User: An aspartate in a loop stands out beside the strands that form most of this site. The target is an RNA-binding S4 domain-containing protein from Candidatus Cloacimonadota, possibly just one domain of it, and the binder is a nanobody.

Target: MRLDLFLKKIRIVKTRAKSKTLCKRELVSLNDVKAKPGKNIKLGDIIRIDFGKRILVIEVTEIPPGNVLKPEASSYYNVIKDESVNII

Starting nanobody: QVQLQESGGGLVQPGGSLRLSCAASGTIVGYNAMGWYRQAPGKERELVASIGILGIIKYAESVEGRFTISRDNVKNTLYLQMNSLKPEDTAMYYCRDWTTESWGQGTQVTVSS

How do they meet?

Advisor: All structures and binding effects here are computed, so however plausible, they remain unmeasured predictions. Numbering runs sequentially along each chain, without an antibody scheme.

That aspartate is the target's Asp32. The binder's Arg96 forms a salt bridge with it, Tyr37 and Trp98 hydrogen-bond to it, and Trp103 rests against it. Binder Trp98 also covers target Ile46, while binder Ala33 and Ile53 meet target Ile80. Binder Glu101 pairs with target Arg48 and Lys81. Each round tests replacements on the incumbent, the best design so far.

User: What does G52F+I53R+W98S do?

Advisor: Predicted affinity falls sharply, and the variant has no reliable placement. Serine at 98 in CDR3 is probably too short to reach both target Asp32 and Ile46. In CDR2, arginine puts a charge where Ile53 meets target Ile80, and phenylalanine adds bulk near target Glu59. Any of these could be responsible.

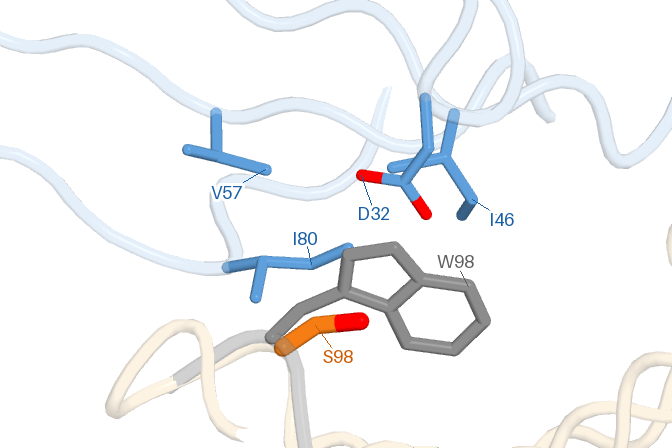
W98S laid onto the earlier pose near target Asp32, Ile46 and Ile80, with the old side chain gray, the new one orange and target residues blue. These views use one predicted model apiece and draw its polar contacts as dashes; some don't hold up in repeat predictions, and the text doesn't count them.

User: And S50A+R96M+E101A?

Advisor: This is expected to reduce affinity, leaving the pose uncertain. Neutral side chains cannot form the salt bridges that Arg96 and Glu101 make with the target, which is the likely cost. Ser50 in CDR2 only grazes target Glu59.

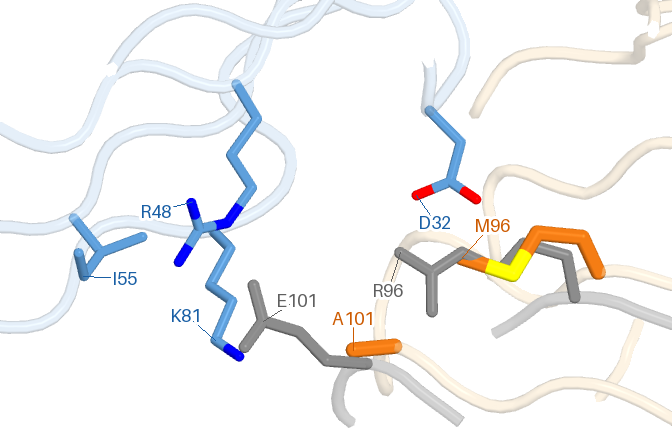
E101A and R96M with target Asp32, Arg48 and Lys81.

User: How does I53L+E101R fare?

Advisor: Predicted affinity falls, again without a dependable pose. Arginine at 101 would face the target's positive Arg48 and Lys81, suggesting repulsion, though leucine may also fit target Ile80 less well than isoleucine does.

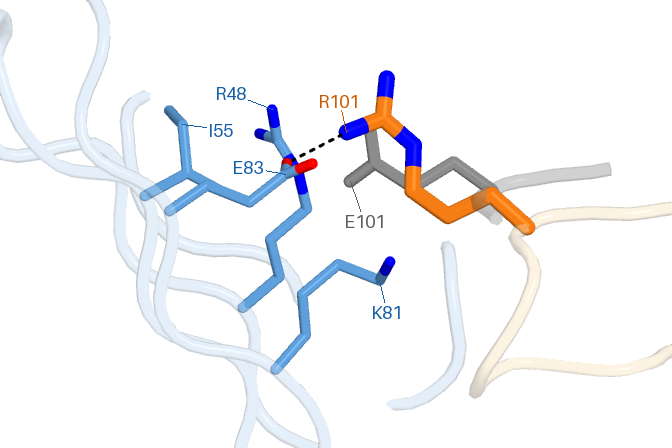
E101R with target Arg48, Lys81 and Glu83.

User: What about Y31N+W98Y+T99Q?

Advisor: Predicted affinity rises, and this becomes the incumbent. Tyr98 gives up tryptophan's hydrogen bond to target Asp32 but lies across both Ile46 and Ile80. Where Thr99 only skims the target, the longer Gln99 leans on Ile80 and hydrogen-bonds to its backbone. Position 31 in CDR1 has no lasting contact either way, and binder Lys58 leaves target Gly44. Better coverage of Ile80 plausibly helps, but no replacement is isolated.

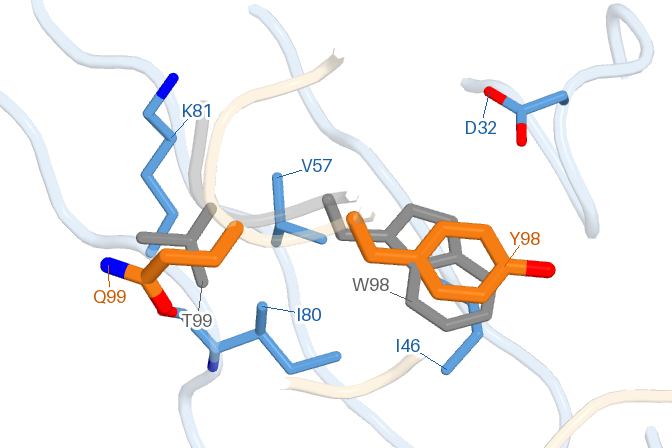
W98Y and T99Q with target Asp32, Ile46, Ile80 and Lys81.

User: What happens with R96H+Q99V?

Advisor: A large drop in affinity is predicted, with no trustworthy pose. Histidine is shorter than arginine and mostly neutral, so it is a poor partner for target Asp32. Valine lacks the amide that glutamine can offer the target's backbone.

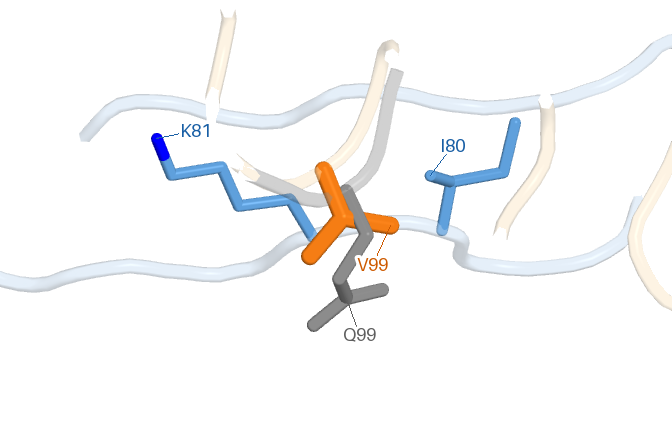
Q99V with target Ile80 and Lys81.

User: And I56L+I57T, in CDR2?

Advisor: The pair is expected to enhance affinity and is carried forward. Ile56 touches target Thr61, whereas Leu56 settles against Leu43, a natural hydrophobic partner. Binder Lys58 returns to target Gly44, although Gln99 eases away from Ile80. Position 57 makes no steady contact, but an indirect contribution remains possible.

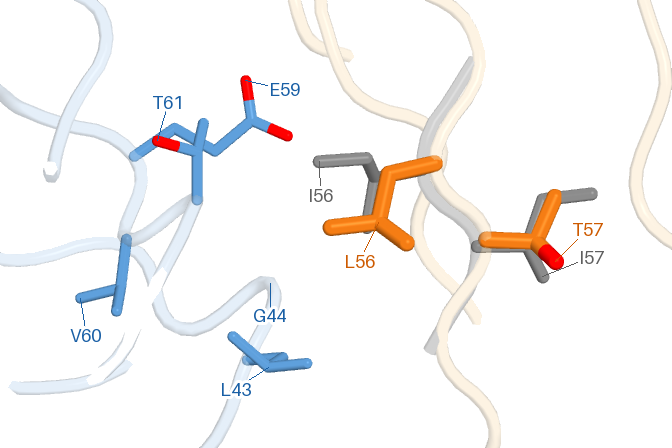
I56L and I57T with target Leu43, Gly44 and Thr61.

User: What does G52R do alone?

Advisor: Predicted affinity falls steeply, and no convincing pose remains. Gly52 sits just within reach of target Glu59, so arginine might seem a good partner. Presumably there is too little room, or CDR2 needs glycine's backbone freedom.

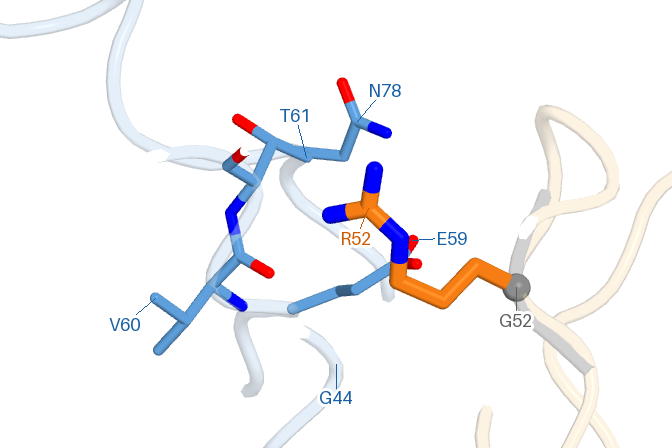
G52R laid onto the earlier pose near target Gly44, Glu59 and Asn78.

User: How about I53S+Q99S?

Advisor: These replacements are expected to reduce affinity. In the incumbent, Ile53 rests on target Ile80 and makes a backbone hydrogen bond to Glu59. Ser53 trades those for a hydrogen bond to target Asn78, and binder Tyr98 also loses Ile80. Position 99 barely reaches the target before or after. Uncovering Ile80 seems the likeliest cost.

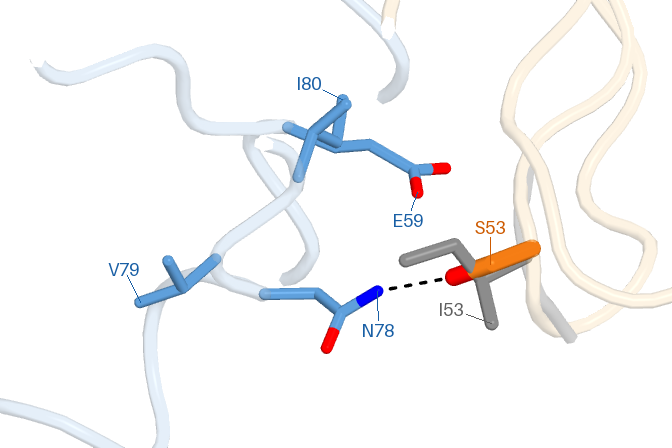
I53S with target Glu59, Asn78 and Ile80.

User: And R96E+Y98W?

Advisor: Predicted affinity falls a long way, with the placement unresolved. Glutamate at 96 would set one negative charge against another at target Asp32. Tryptophan is tolerated at 98 in the starting design, so the charge reversal is the stronger suspect, though losing tyrosine's spread over target Ile46 and Ile80 may add to it.

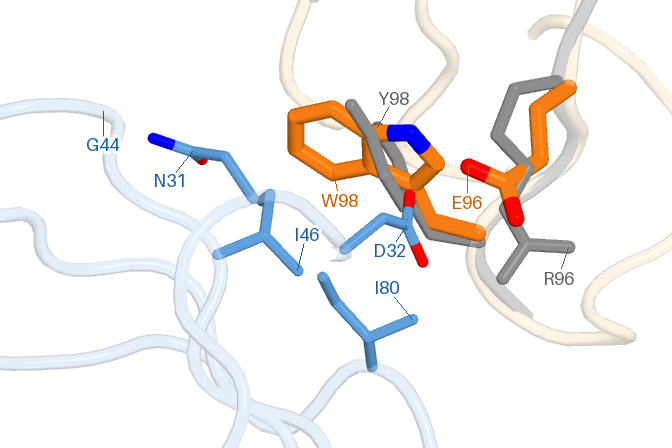
Y98W and R96E laid onto the earlier pose near target Asp32, Ile46 and Ile80.

User: What comes of S50T+I53F?

Advisor: Predicted affinity falls. Phe53 only brushes target Glu59 and Asn78, losing both the Ile80 contact and the backbone hydrogen bond. Thr50, like serine, hardly meets target Gly44. This suggests that position 53 needs the right shape as well as hydrophobicity.

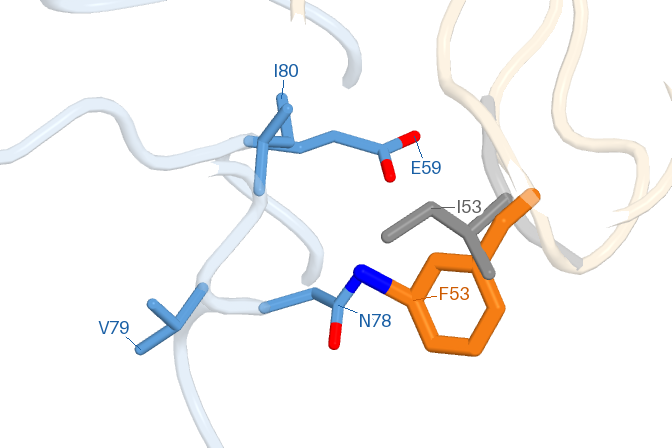
I53F with target Glu59, Asn78 and Ile80.

User: And I53D by itself?

Advisor: It is expected to reduce affinity greatly, and the pose becomes unreliable. Aspartate removes a hydrophobic partner for target Ile80 and brings negative charge near target Glu59, both probably unfavorable. As a lone replacement, it shows that position 53 matters in these predictions.

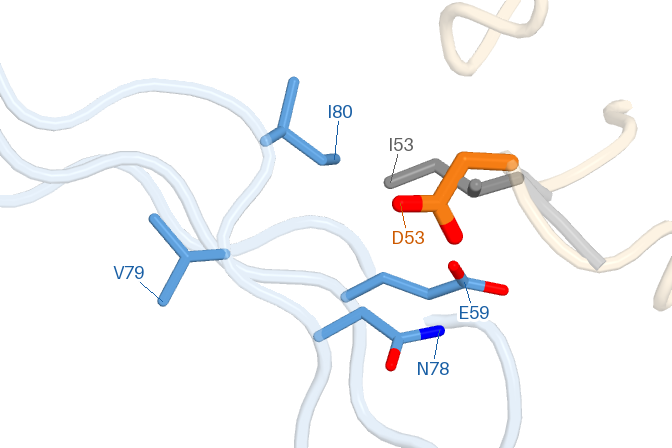
I53D laid onto the earlier pose near target Glu59, Asn78 and Ile80.

User: What about G30K+N32K, in CDR1?

Advisor: Predicted affinity rises, making this the incumbent. Neither position holds a steady contact before or after, but binder Gln99 regains its contact with target Ile80. An indirect effect on the loops is possible, though the contacts do not establish a cause.

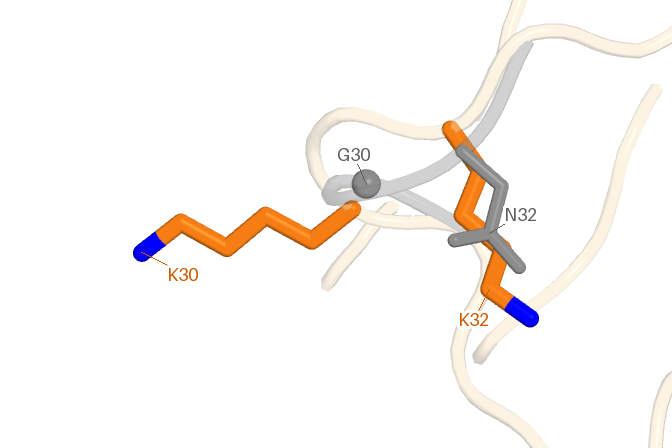
G30K and N32K, with no target residue close enough to be drawn.

User: What does E101I do?

Advisor: Predicted affinity falls heavily, with no credible pose. Glu101 lies along target Arg48 and forms salt bridges with it and Lys81. Isoleucine could offer nonpolar contact but no charge, so this single replacement points to the importance of the carboxylate.

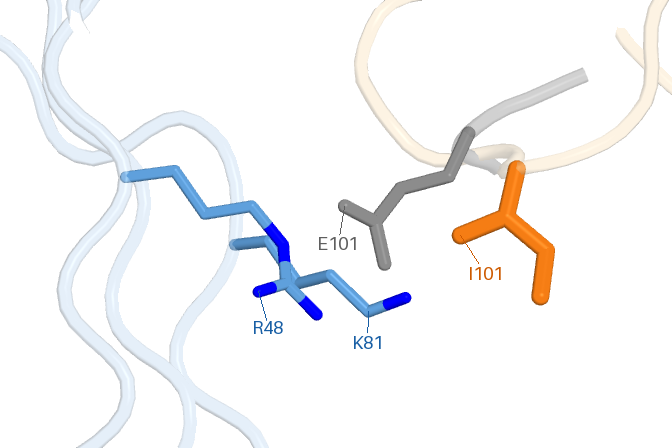
E101I laid onto the earlier pose near target Arg48 and Lys81.

User: How does G52P+L56F compare?

Advisor: It is expected to reduce affinity substantially. Pro52 grazes target Glu59 much as glycine does. Phe56 loses leucine's light touch on the surface around target Leu43, and binder Gln99 slips off Ile80. A stiffened CDR2 or an ill-fitting ring could explain it.

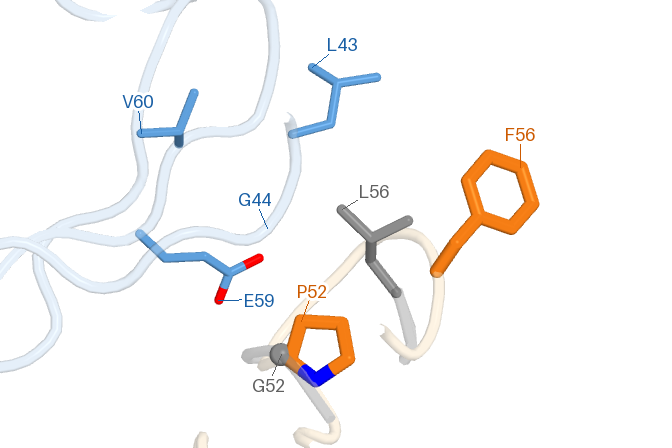
L56F and G52P with target Leu43, Gly44 and Glu59.

User: And L54K?

Advisor: This is expected to enhance affinity, and it joins the incumbent. Both leucine and lysine at this CDR2 position make only glancing contact with target Asn78. Lysine may suit an exposed edge better, but the contacts do not explain the gain.

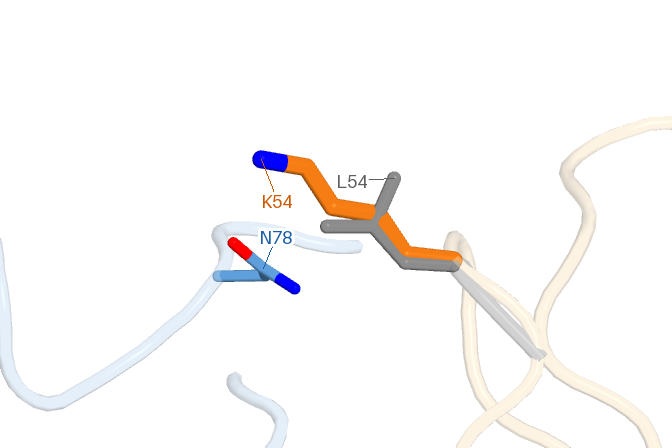
L54K with target Asn78.

User: What follows from Y98F+E101Q?

Advisor: Predicted affinity falls sharply, and the pose is in doubt. Glutamine keeps glutamate's shape without the charge that pairs with target Arg48 and Lys81. Phenylalanine keeps a ring for target Ile46 and Ile80 but lacks the hydroxyl. The lost charge fits the E101I result, although the two effects are not separated here.

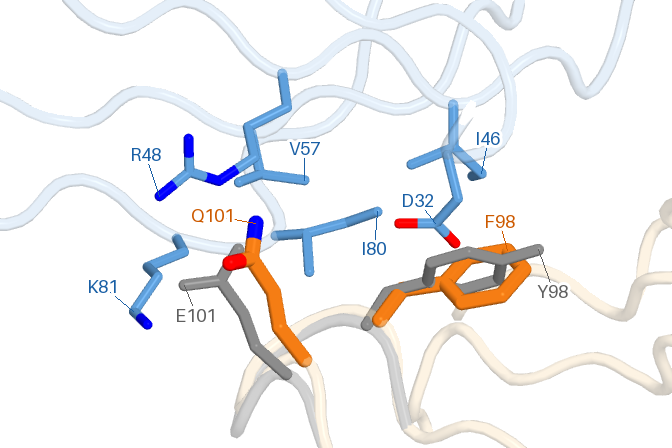
Y98F and E101Q laid onto the earlier pose near target Ile46, Arg48, Ile80 and Lys81.

User: And L56Y+R96I?

Advisor: A steep fall in affinity is predicted, without a settled pose. Isoleucine cannot replace the salt bridge from Arg96 to target Asp32. Tyrosine may also be too bulky where Leu56 now nestles against target Leu43 and Gly44.

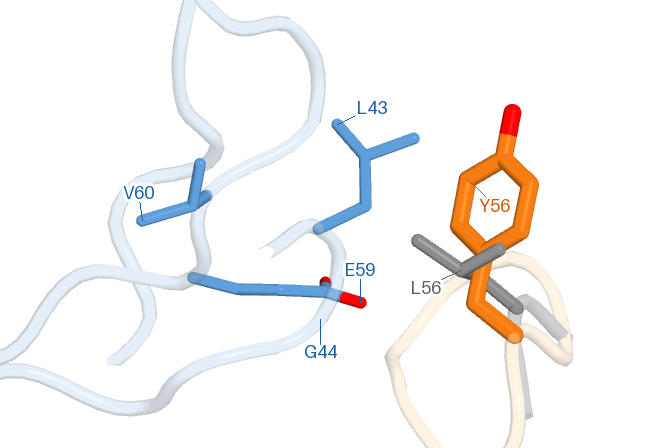
L56Y with target Leu43, Gly44 and Glu59.

User: What about I53L+E101S?

Advisor: These are expected to reduce affinity severely, and no firm placement emerges. Serine is too short and uncharged to bridge target Arg48 and Lys81. Leucine might disturb the fit on target Ile80, but it appears only alongside a replacement of Glu101, so its own effect is unknown.

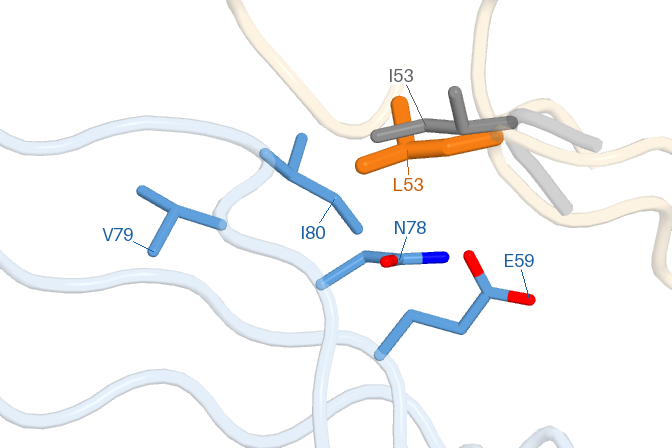
I53L laid onto the earlier pose near target Glu59, Asn78 and Ile80.

User: How does Y98F+Q99S fare?

Advisor: Predicted affinity falls greatly. Phe98 still covers target Ile46 and Ile80, but Ser99 loses glutamine's contact with Ile80 and the backbone hydrogen bond to target Lys81. Binder Glu101 also stops lying along target Arg48. CDR3 appears to loosen, whether through the shorter side chain, the missing hydroxyl or both.

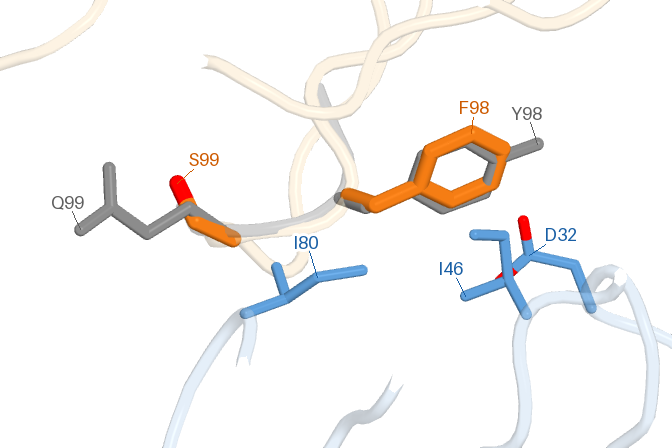
Y98F and Q99S with target Asp32, Ile46 and Ile80.

User: Which design comes out best, and what does this target want?

Advisor: The best is the incumbent carrying G30K+Y31N+N32K+L54K+I56L+I57T+W98Y+T99Q. Its predicted affinity is far above the starting design's, and its modelled interface is confident.

Final nanobody: QVQLQESGGGLVQPGGSLRLSCAASGTIVKNKAMGWYRQAPGKERELVASIGIKGLTKYAESVEGRFTISRDNVKNTLYLQMNSLKPEDTAMYYCRDYQTESWGQGTQVTVSS

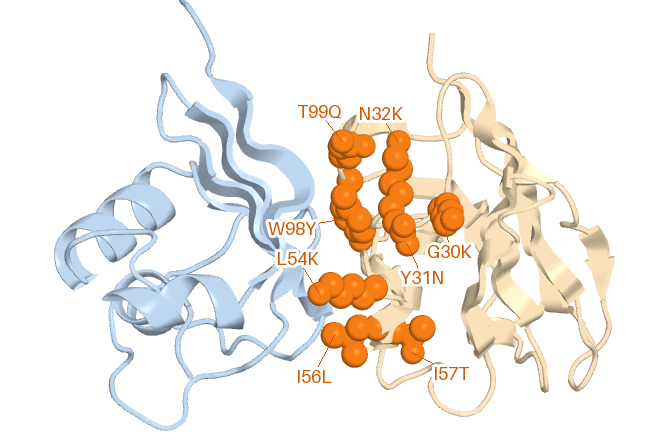
The whole final complex, with the target pale blue, the binder pale orange and the side chains that differ from the start as orange spheres.

The predictions favor complementary charges around a hydrophobic patch. Binder position 101 calls for glutamate facing target Arg48 and Lys81. Position 96 favors arginine facing target Asp32, with framework Tyr37 and Trp103 alongside. Every variant lacking Arg96 fares worse, though each also carries another replacement.

On the patch, the favored arrangement has binder Ala33, Ile53, Tyr98 and Gln99 gathered around target Ile80, with Tyr98 also covering Ile46. Backbone hydrogen bonds link binder Ile53 to target Glu59 and binder Gln99 to target Lys81. At the margin, binder Leu56 meets target Leu43 and Gly44, and binder Lys58 forms a salt bridge with target Asp45. Lysines at binder positions 30, 32 and 54 accompany predicted gains without a clear contact explanation.

The predictions argue against neutralizing or reversing the charge at binder position 96 or 101, replacing Gly52, or putting aspartate at 53. With less certainty, because the replacements come in combinations, they also disfavor serine or phenylalanine at 53, aromatic rings at 56, and shortening Gln99.